# Substitutions in a nanobody against holo-[acyl-carrier-protein] synthase

The target is a bacterial holo-[acyl-carrier-protein] synthase.

Target sequence: MPIVGHGVDLTEIDRVARMLDEHGVRFRDRVFTAAEQSYAEAARRGRAERYAARFAGKEAVLKALGTGLRGGMRWTEIAFEHTPRGGPVVALSGRCRVVADGLGVVAWHVSFSHVRGPGGESHGSGLALASVIAWGEEPLRATSGAGC

Starting nanobody, numbered sequentially along the chain: EVQLVESGGGLVQPGGSLRLSCAASGFTFSMYDMSWVRQAPGKGLEWIGRINFVGGTNYNPSLKSLVTISRDNSKNTLYLQMNSLRAEDTATYYCAKDRMEAGYPGEDISGLDYWGQGTTVTVSS

Backbone model:
């Protein structure tokens, strides 16, 4: 399977923590689906880390798609879920799905990681990392690609 | 109503430094990605860089060593620090608001829905 795109993003966990504190539900509802919020809010520790990982994942998806965003595209069109047996999976909807389909994307591989800053978990510092790979079935010579 | 007002432009000698400011109002500034764009006389628009709402930056590779974008959400203000200025940096400098909170990495300005009137920087001896 050919790779259509690859995206990586690093997000500071404390910056996301500040957004959660300062904007509350307005920030959460703008960026995260209800399912993503339920997963993050269920954390006994690492609530901000879970949100930061999802945000980094969404940024990584946009980088992997590598195209201009069109009007009407929203953060919640990129959603990360966990399965009981696996790591995170991504689902696209709306205009993000249209863009991905147009590029020939048929599968996504997602990996999250993090590092903690000085003082460990109790200080909320550190970085969340997301890496995503978009896979296609086969490269196509689309007319829109002429003259690259 | 969204308003973006740039300031800090003026005349500067080659090799000098300048900090531009952009005062934002009419929207929740801290929730949006912001960009700086410039236009030299007689030239097209050149994207300088973007800062996302959590402070991550992406720059035009040709300008990366010369510019730093920052933001102060408590003051609703976007900044552009420019160093080692040269005559070719003479331009009108605009701040612009991304239409969506999900930023597009790279040099695409099509997602910028509101623009300031600009501030002019002239680099001349």
């Amino acid at each position: 399977m050919p790779i259509v795109g690859h995206g990586v993003d690093l997000t500071e966990i404390d910056r996301v923590a500040r957004m959660l504190d300062e904007h509350g539900v307005r920030f959460r509802d703008r960026v995260f689906t209800a399912a993503e919020q339920s997963y993050a809010e269920a954390a006994r520790r690492g609530r901000a880390e879970r949100y930061a990982a999802r945000f980094a994942g969404k940024e990584a998806v946009l980088k992997a798609l590598g195209t201009g965003l069109r009007g009407g595209m929203r953060w919640t069109e990129i959603a990360f879920e966990h399965t009981p047996r696996g790591g995170p999976v991504v689902a696209l909807s709306g205009r993000c799905r249209v863009v991905a389909d147009g590029l020939g994307v048929v599968a996504w591989h997602v990996s999250f990681s993090h590092v903690r800053g000085p003082g460990g978990e109790s200080h909320g510092s550190g970085l969340a990392l997301a890496s995503v790979i978009a896979w296609g079935e086969e490269p196509l010579r689309a007319t829109s690609g002429a003259g690259c | 109503e969204v308003q973006l007002v740039e300031s800090g432009g003026g005349l500067v000698q080659p090799g000098g430094s300048l900090r531009l400011s952009c005062a934002a109002s009419g929207f929740t500034f801290s929730m949006y990605d912001m960009s700086w764009v410039r236009q030299a006389p007689g030239k097209g628009l050149e994207w300088i860089g973007r800062i996302n709402f959590v402070g991550g930056t992406n720059y035009n590779p040709s300008l990366k060593s010369l510019v730093t974008i920052s933001r102060d959400n408590s003051k609703n203000t976007l900044y552009l620090q420019m160093n080692s200025l040269r005559a070719e940096d003479t331009a009108t400098y605009y701040c612009a608001k991304d239409r969506m909170e999900a930023g597009y990495p790279g040099e695409d300005i099509s997602g910028l829905d509101y623009w300031g009137q600009g501030t002019t920087v002239t680099v001349s001896s």

All structures and binding effects described here come from computational prediction, and none has been measured.

## F53->P

In the binder's CDR2, F53 rests against a hydrophobic patch of the target formed by M19, F27, V31, F55 and W75. With proline in its place, the mutant is a comparable predicted binder, and the starting design remains the incumbent. P53 only grazes target M19. The contacts do not explain why losing the ring costs so little.

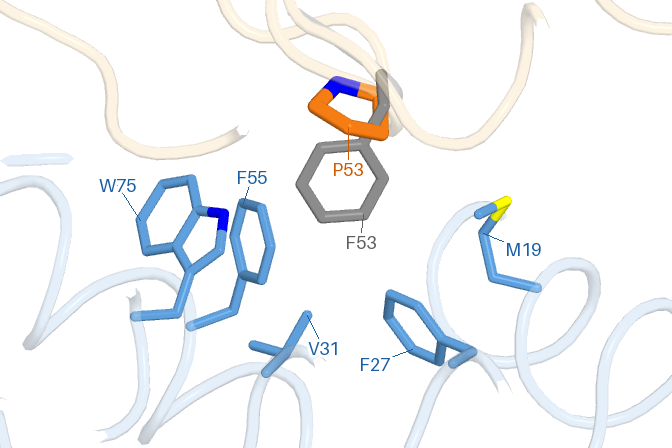
F53->P, with the old side chain in gray, the new one in orange, and target M19, F27, V31, F55 and W75 in blue. In every panel, a dashed line is a polar contact in that particular model; only those that persist from model to model count as bonds in the text.

## P105->G

P105, in CDR3, leans on target K63. Substituting glycine is computed to be favorable, and this mutant becomes the incumbent. G105 has no lasting contact of its own, but the nanobody settles into a different position. Binder E101 gains a salt bridge to target R26, the A102 backbone hydrogen-bonds to target W75, and Y104 meets target E59. Removing proline's rigid ring probably frees the loop to place these neighbors better.

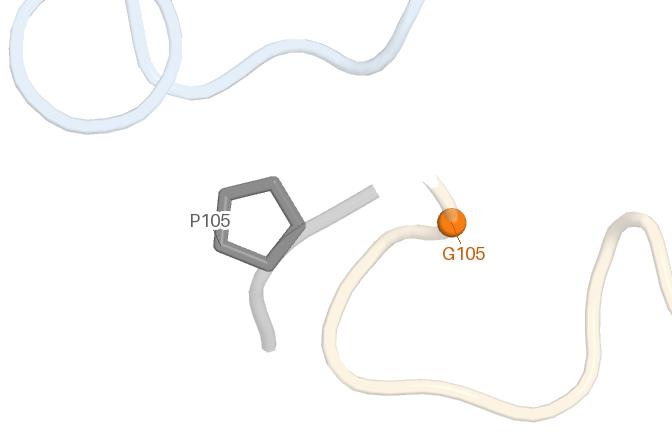
P105->G, with the old binder superimposed on the new pose.

## M31->T/Y104->L

M31 in CDR1 touches target H23, while Y104 in CDR3 spreads across target E59, L62, T67, G68, L69 and W75. Shrinking both gives a far poorer predicted binder, and the incumbent stands. The mutant cannot be placed reliably on the target. Lost packing is a plausible cause, though neither substitution can be blamed alone.

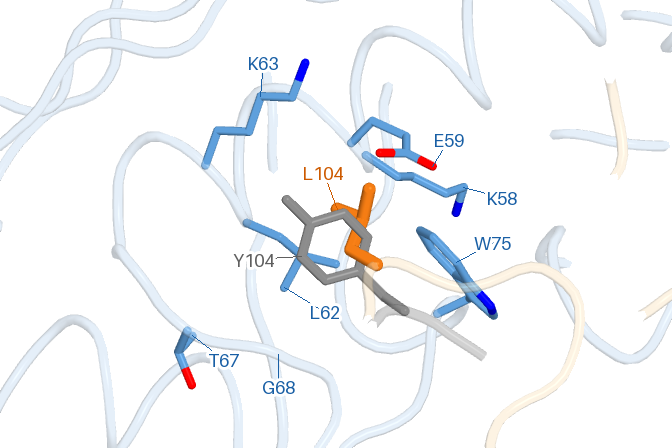
Y104->L, overlaid on the earlier pose, near target residues including E59, L62, T67, G68 and W75.

## T28->H/N52->W

T28 in CDR1 hydrogen-bonds to target R26, and N52 in CDR2 does the same with target E59. The double substitution is computed to be strongly unfavorable and is dropped. No dependable binding arrangement emerges. One or both rings may be too bulky for a site that held a small polar group.

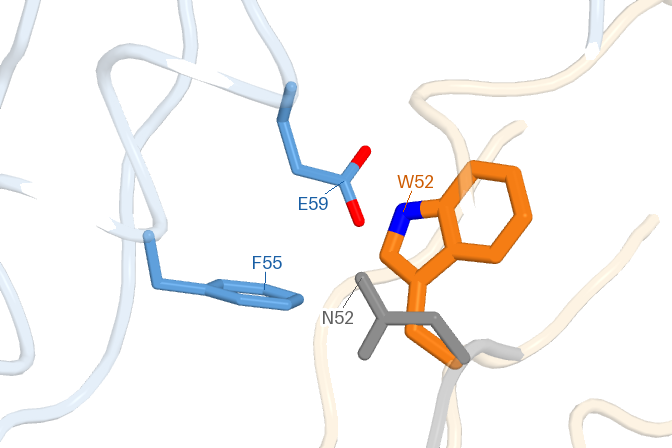
N52->W, overlaid on the earlier pose, beside target F55 and E59.

## R50->Y

R50 of CDR2 makes only glancing contact with target E59. The tyrosine mutant is a poorer predicted binder, so arginine stays. Y50 brushes E59 just as lightly, but elsewhere binder T28, A102 and Y104 lose their interactions with target R26, W75 and E59, respectively. The effect seems indirect, since the contact at position 50 does not account for it.

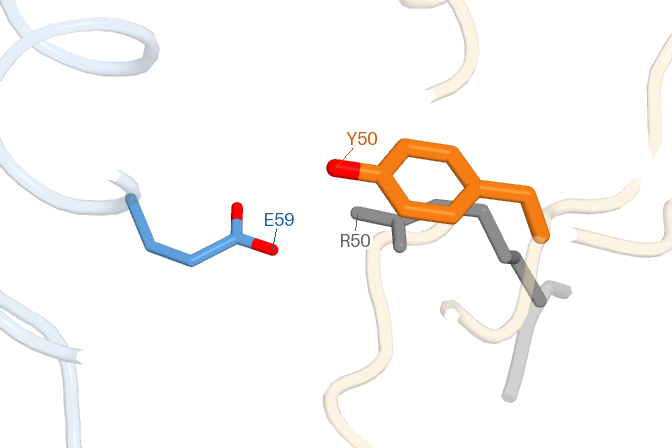
R50->Y next to target E59.

## E101->V

In CDR3, E101 forms a salt bridge with target R26 and a backbone hydrogen bond with target R30. Valine here is computed to be highly unfavorable and is not kept. V101 lies against target W75 instead. Binder Y32 picks up target R30, but A102 loses its bond to W75, and Y104 trades target E59 and L62 for K63. A negative charge beside the target's arginines likely helps anchor the loop.

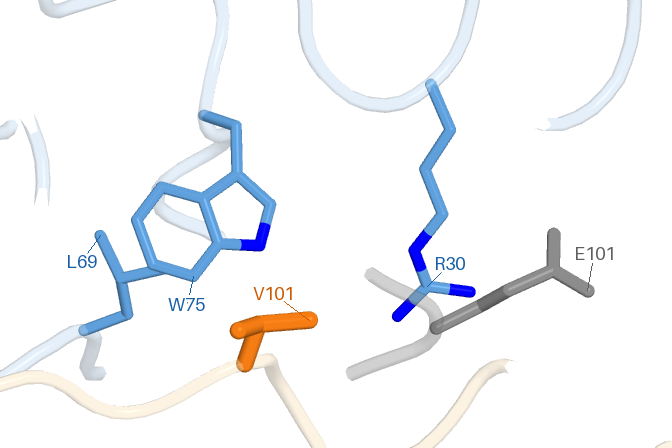
E101->V with target R30, L69 and W75, the old binder superimposed on the new pose.

## A102->F

A102 in CDR3 touches target R30 and hydrogen-bonds through its backbone to target W75. Phenylalanine makes a better predicted binder, which takes over as the incumbent. F102 keeps the backbone bond and reaches target M19, H23, R26, F27 and R30. The ring probably covers helical surface that a methyl group leaves exposed, including the nonpolar stems of the arginines. That appears to outweigh the loss of binder T28's bond to R26 and Y104's contact with target T67.

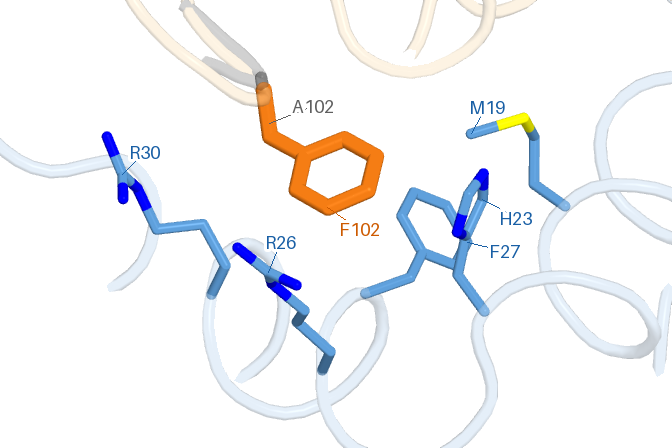
A102->F among target M19, H23, R26, F27 and R30.

## G55->Q

The binder's G55, in CDR2, just skims target R15. Glutamine is computed to be roughly neutral, so the incumbent keeps glycine. Q55 makes fuller contact with R15, but contact between such flexible, polar side chains may be worth little.

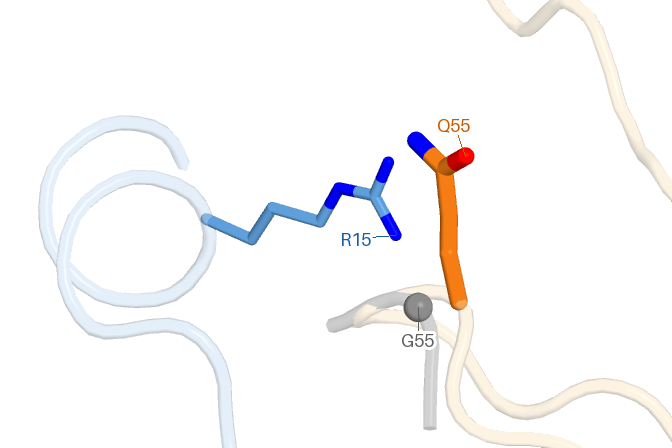
G55->Q beside target R15.

## Y104->V/E107->N

Within CDR3, Y104 now contacts target E59, L62, G68, L69 and W75, whereas E107 has no consistent partner. This mutant is a far better predicted binder, and both substitutions are carried forward.

V104 nestles against target R70, M73, R74 and W75, and N107 lightly brushes target G68 and R70. The binder's G103 backbone gains a hydrogen bond to W75, E101 adds packing against target R26, and F53 exchanges target M19 for V31. A salt bridge from binder D108 to R70 is lost. A compact residue at 104 may fit this target loop better, but its contribution cannot be separated from that of N107.

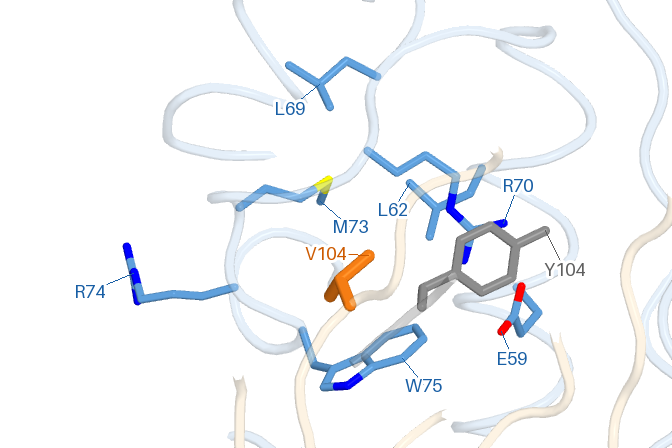
Y104->V with target E59, L62, L69, R70, M73, R74 and W75.

## F53->Y/V54->T

In CDR2, F53 sits against target F27, V31, F55 and W75, and V54 against target R15, V16 and F55. Introducing a hydroxyl at each position is computed to be very unfavorable, leaving the incumbent in place. Y53 hydrogen-bonds to W75 but leaves V31, and T54 leaves R15. Binder V104 and G105 also let go of target R70. Burying polar groups in this largely oily patch is probably costly, although either substitution could be responsible.

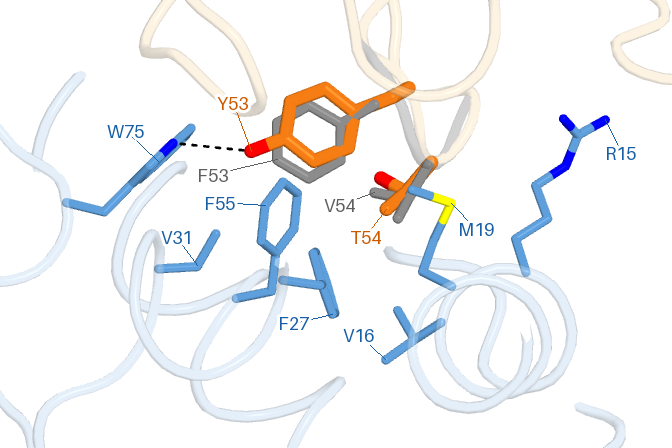
F53->Y/V54->T with target R15, V16, M19, F27, V31, F55 and W75.

## F102->R

Binder F102 lies across target H23, R26, F27 and R30, with its backbone bonded to target W75. Arginine yields a much poorer predicted binder, so phenylalanine stays. The nanobody moves, R102 is left skimming target R74 and W75, and binder E101 loses its packing with R26. The site likely rejects a positive charge so close to R26 and R30.

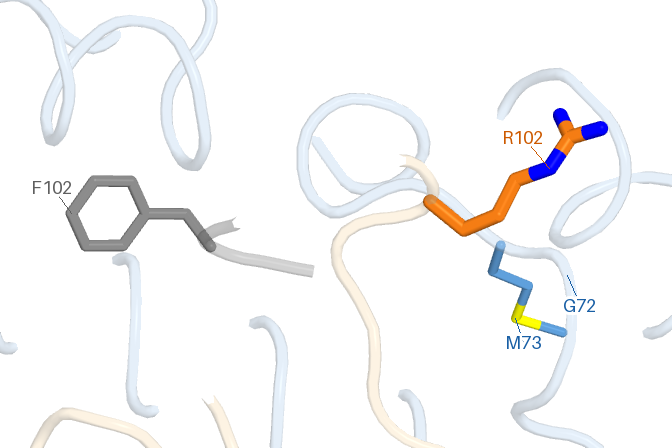
F102->R near target G72 and M73, with the old binder superimposed on the new pose.

## V104->P

Binder V104 touches target R70, M73, R74 and W75. Predicted binding is essentially unchanged with proline, and the incumbent retains valine. P104 contacts only W75, while binder F53 gains target M19 and loses V31 and W75. A compact nonpolar residue against W75 may be enough here.

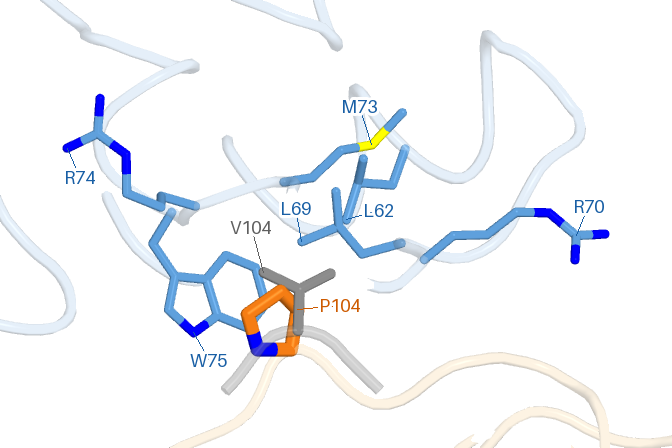
V104->P with target L62, L69, R70, M73, R74 and W75.

## V54->T/F102->W

Binder V54 meets target R15, V16 and F55, and F102 covers target H23, R26, F27 and R30. Together, these substitutions are computed to be strongly unfavorable, and neither is kept. W102 preserves the phenylalanine's contacts and adds target M19, but T54 holds only F55. In CDR1, S30 loses its hydrogen bond to H23 and M31 its contact with R26. The larger ring may crowd CDR1, threonine may weaken the hydrophobic patch, or both.

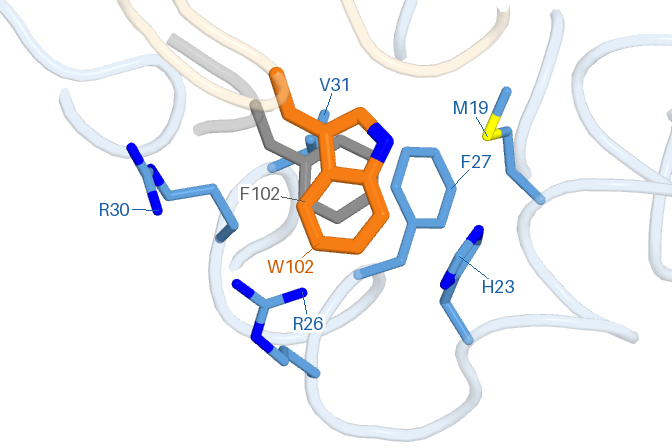
F102->W among target M19, H23, R26, F27, R30 and V31.

## N52->Y

Binder N52 rests on target F55 while hydrogen-bonding to target E59. The tyrosine mutant is a far poorer predicted binder and is set aside. Y52 presses against E59 without the hydrogen bond. Binder V104 gains target L69, but V54 loses target V16, and both V104 and G105 lose target R70. The position seems to need a small hydrogen-bond donor.

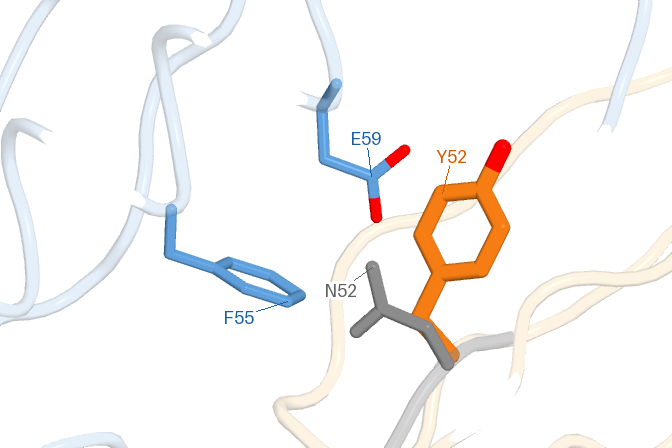
N52->Y beside target F55 and E59.

## R50->N

Binder R50 now lies near target R70, a pairing of positive charges that would ordinarily repel. Substituting neutral asparagine is computed to be highly unfavorable, and the incumbent holds. N50 has no persistent partner. Binder D108 regains its salt bridge to R70, but E101 loses packing with target R26, G103 loses its bond to target W75, and F53 swaps target V31 for M19. Arginine may support the shape of the binding loops, though its own target contacts do not explain the result.

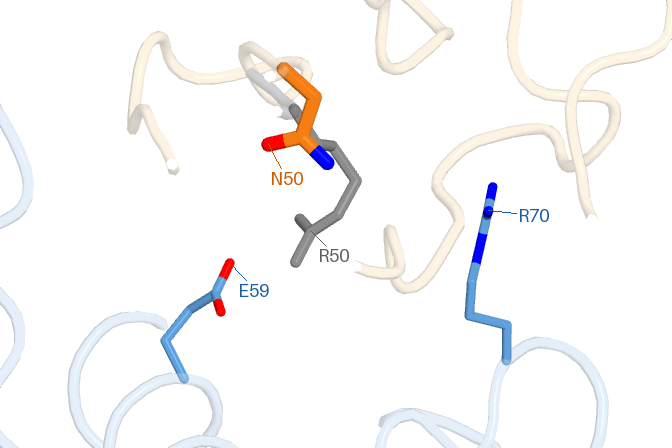
R50->N with target E59 and R70.

## N52->E/F102->W

Binder N52 engages target F55 and E59, while F102 lies on target H23, R26, F27 and R30. The double mutant is a much poorer predicted binder and does not replace the incumbent. E52 puts a negative charge beside E59 in place of the hydrogen bond. W102 keeps the phenylalanine's contacts, but binder M31 again loses R26. Charge repulsion is a likely contributor, and tryptophan, never tested alone, may add to the penalty.

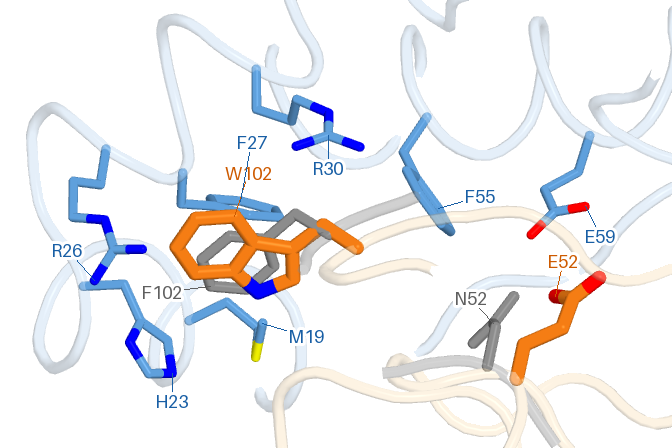
N52->E/F102->W with target M19, H23, R26, F27, R30, F55 and E59.

## What the target wants

The best design in the series carries A102->F/Y104->V/P105->G/E107->N and is a far better predicted binder than the start, with a confidently modelled interface.

Final sequence: EVQLVESGGGLVQPGGSLRLSCAASGFTFSMYDMSWVRQAPGKGLEWIGRINFVGGTNYNPSLKSLVTISRDNSKNTLYLQMNSLRAEDTATYYCAKDRMEFGVGGNDISGLDYWGQGTTVTVSS

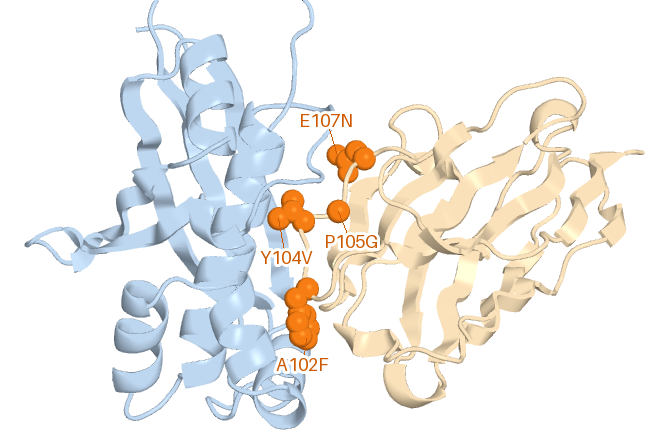
The whole final complex, with the target in pale blue, the binder in pale orange and the side chains that differ from the start as orange spheres.

The predictions favor an interface carried by CDR3 and CDR2, with support from S30 and M31 of CDR1 around target H23. In CDR3, they favor an acid at 101 to pair with target R26, phenylalanine at 102 against the helix bearing H23, F27 and R30, and flexible glycine at 105. With N107 present, compact valine and proline serve about equally at 104. The loop's backbone adds hydrogen bonds to target W75 and R70.

In CDR2, the predictions favor a small donor, asparagine, at 52 facing target E59, and nonpolar residues at 53 and 54 around target F55, although proline can stand in for F53 in the starting design. They also favor keeping R50, despite its unpromising contacts.

The computed results argue against valine at 101, a positive charge at 102 and a bulky ring at 52. With less certainty, because the substitutions come in pairs, they also discourage an acid at 52, hydroxyls at 53 and 54, and tryptophan at 102.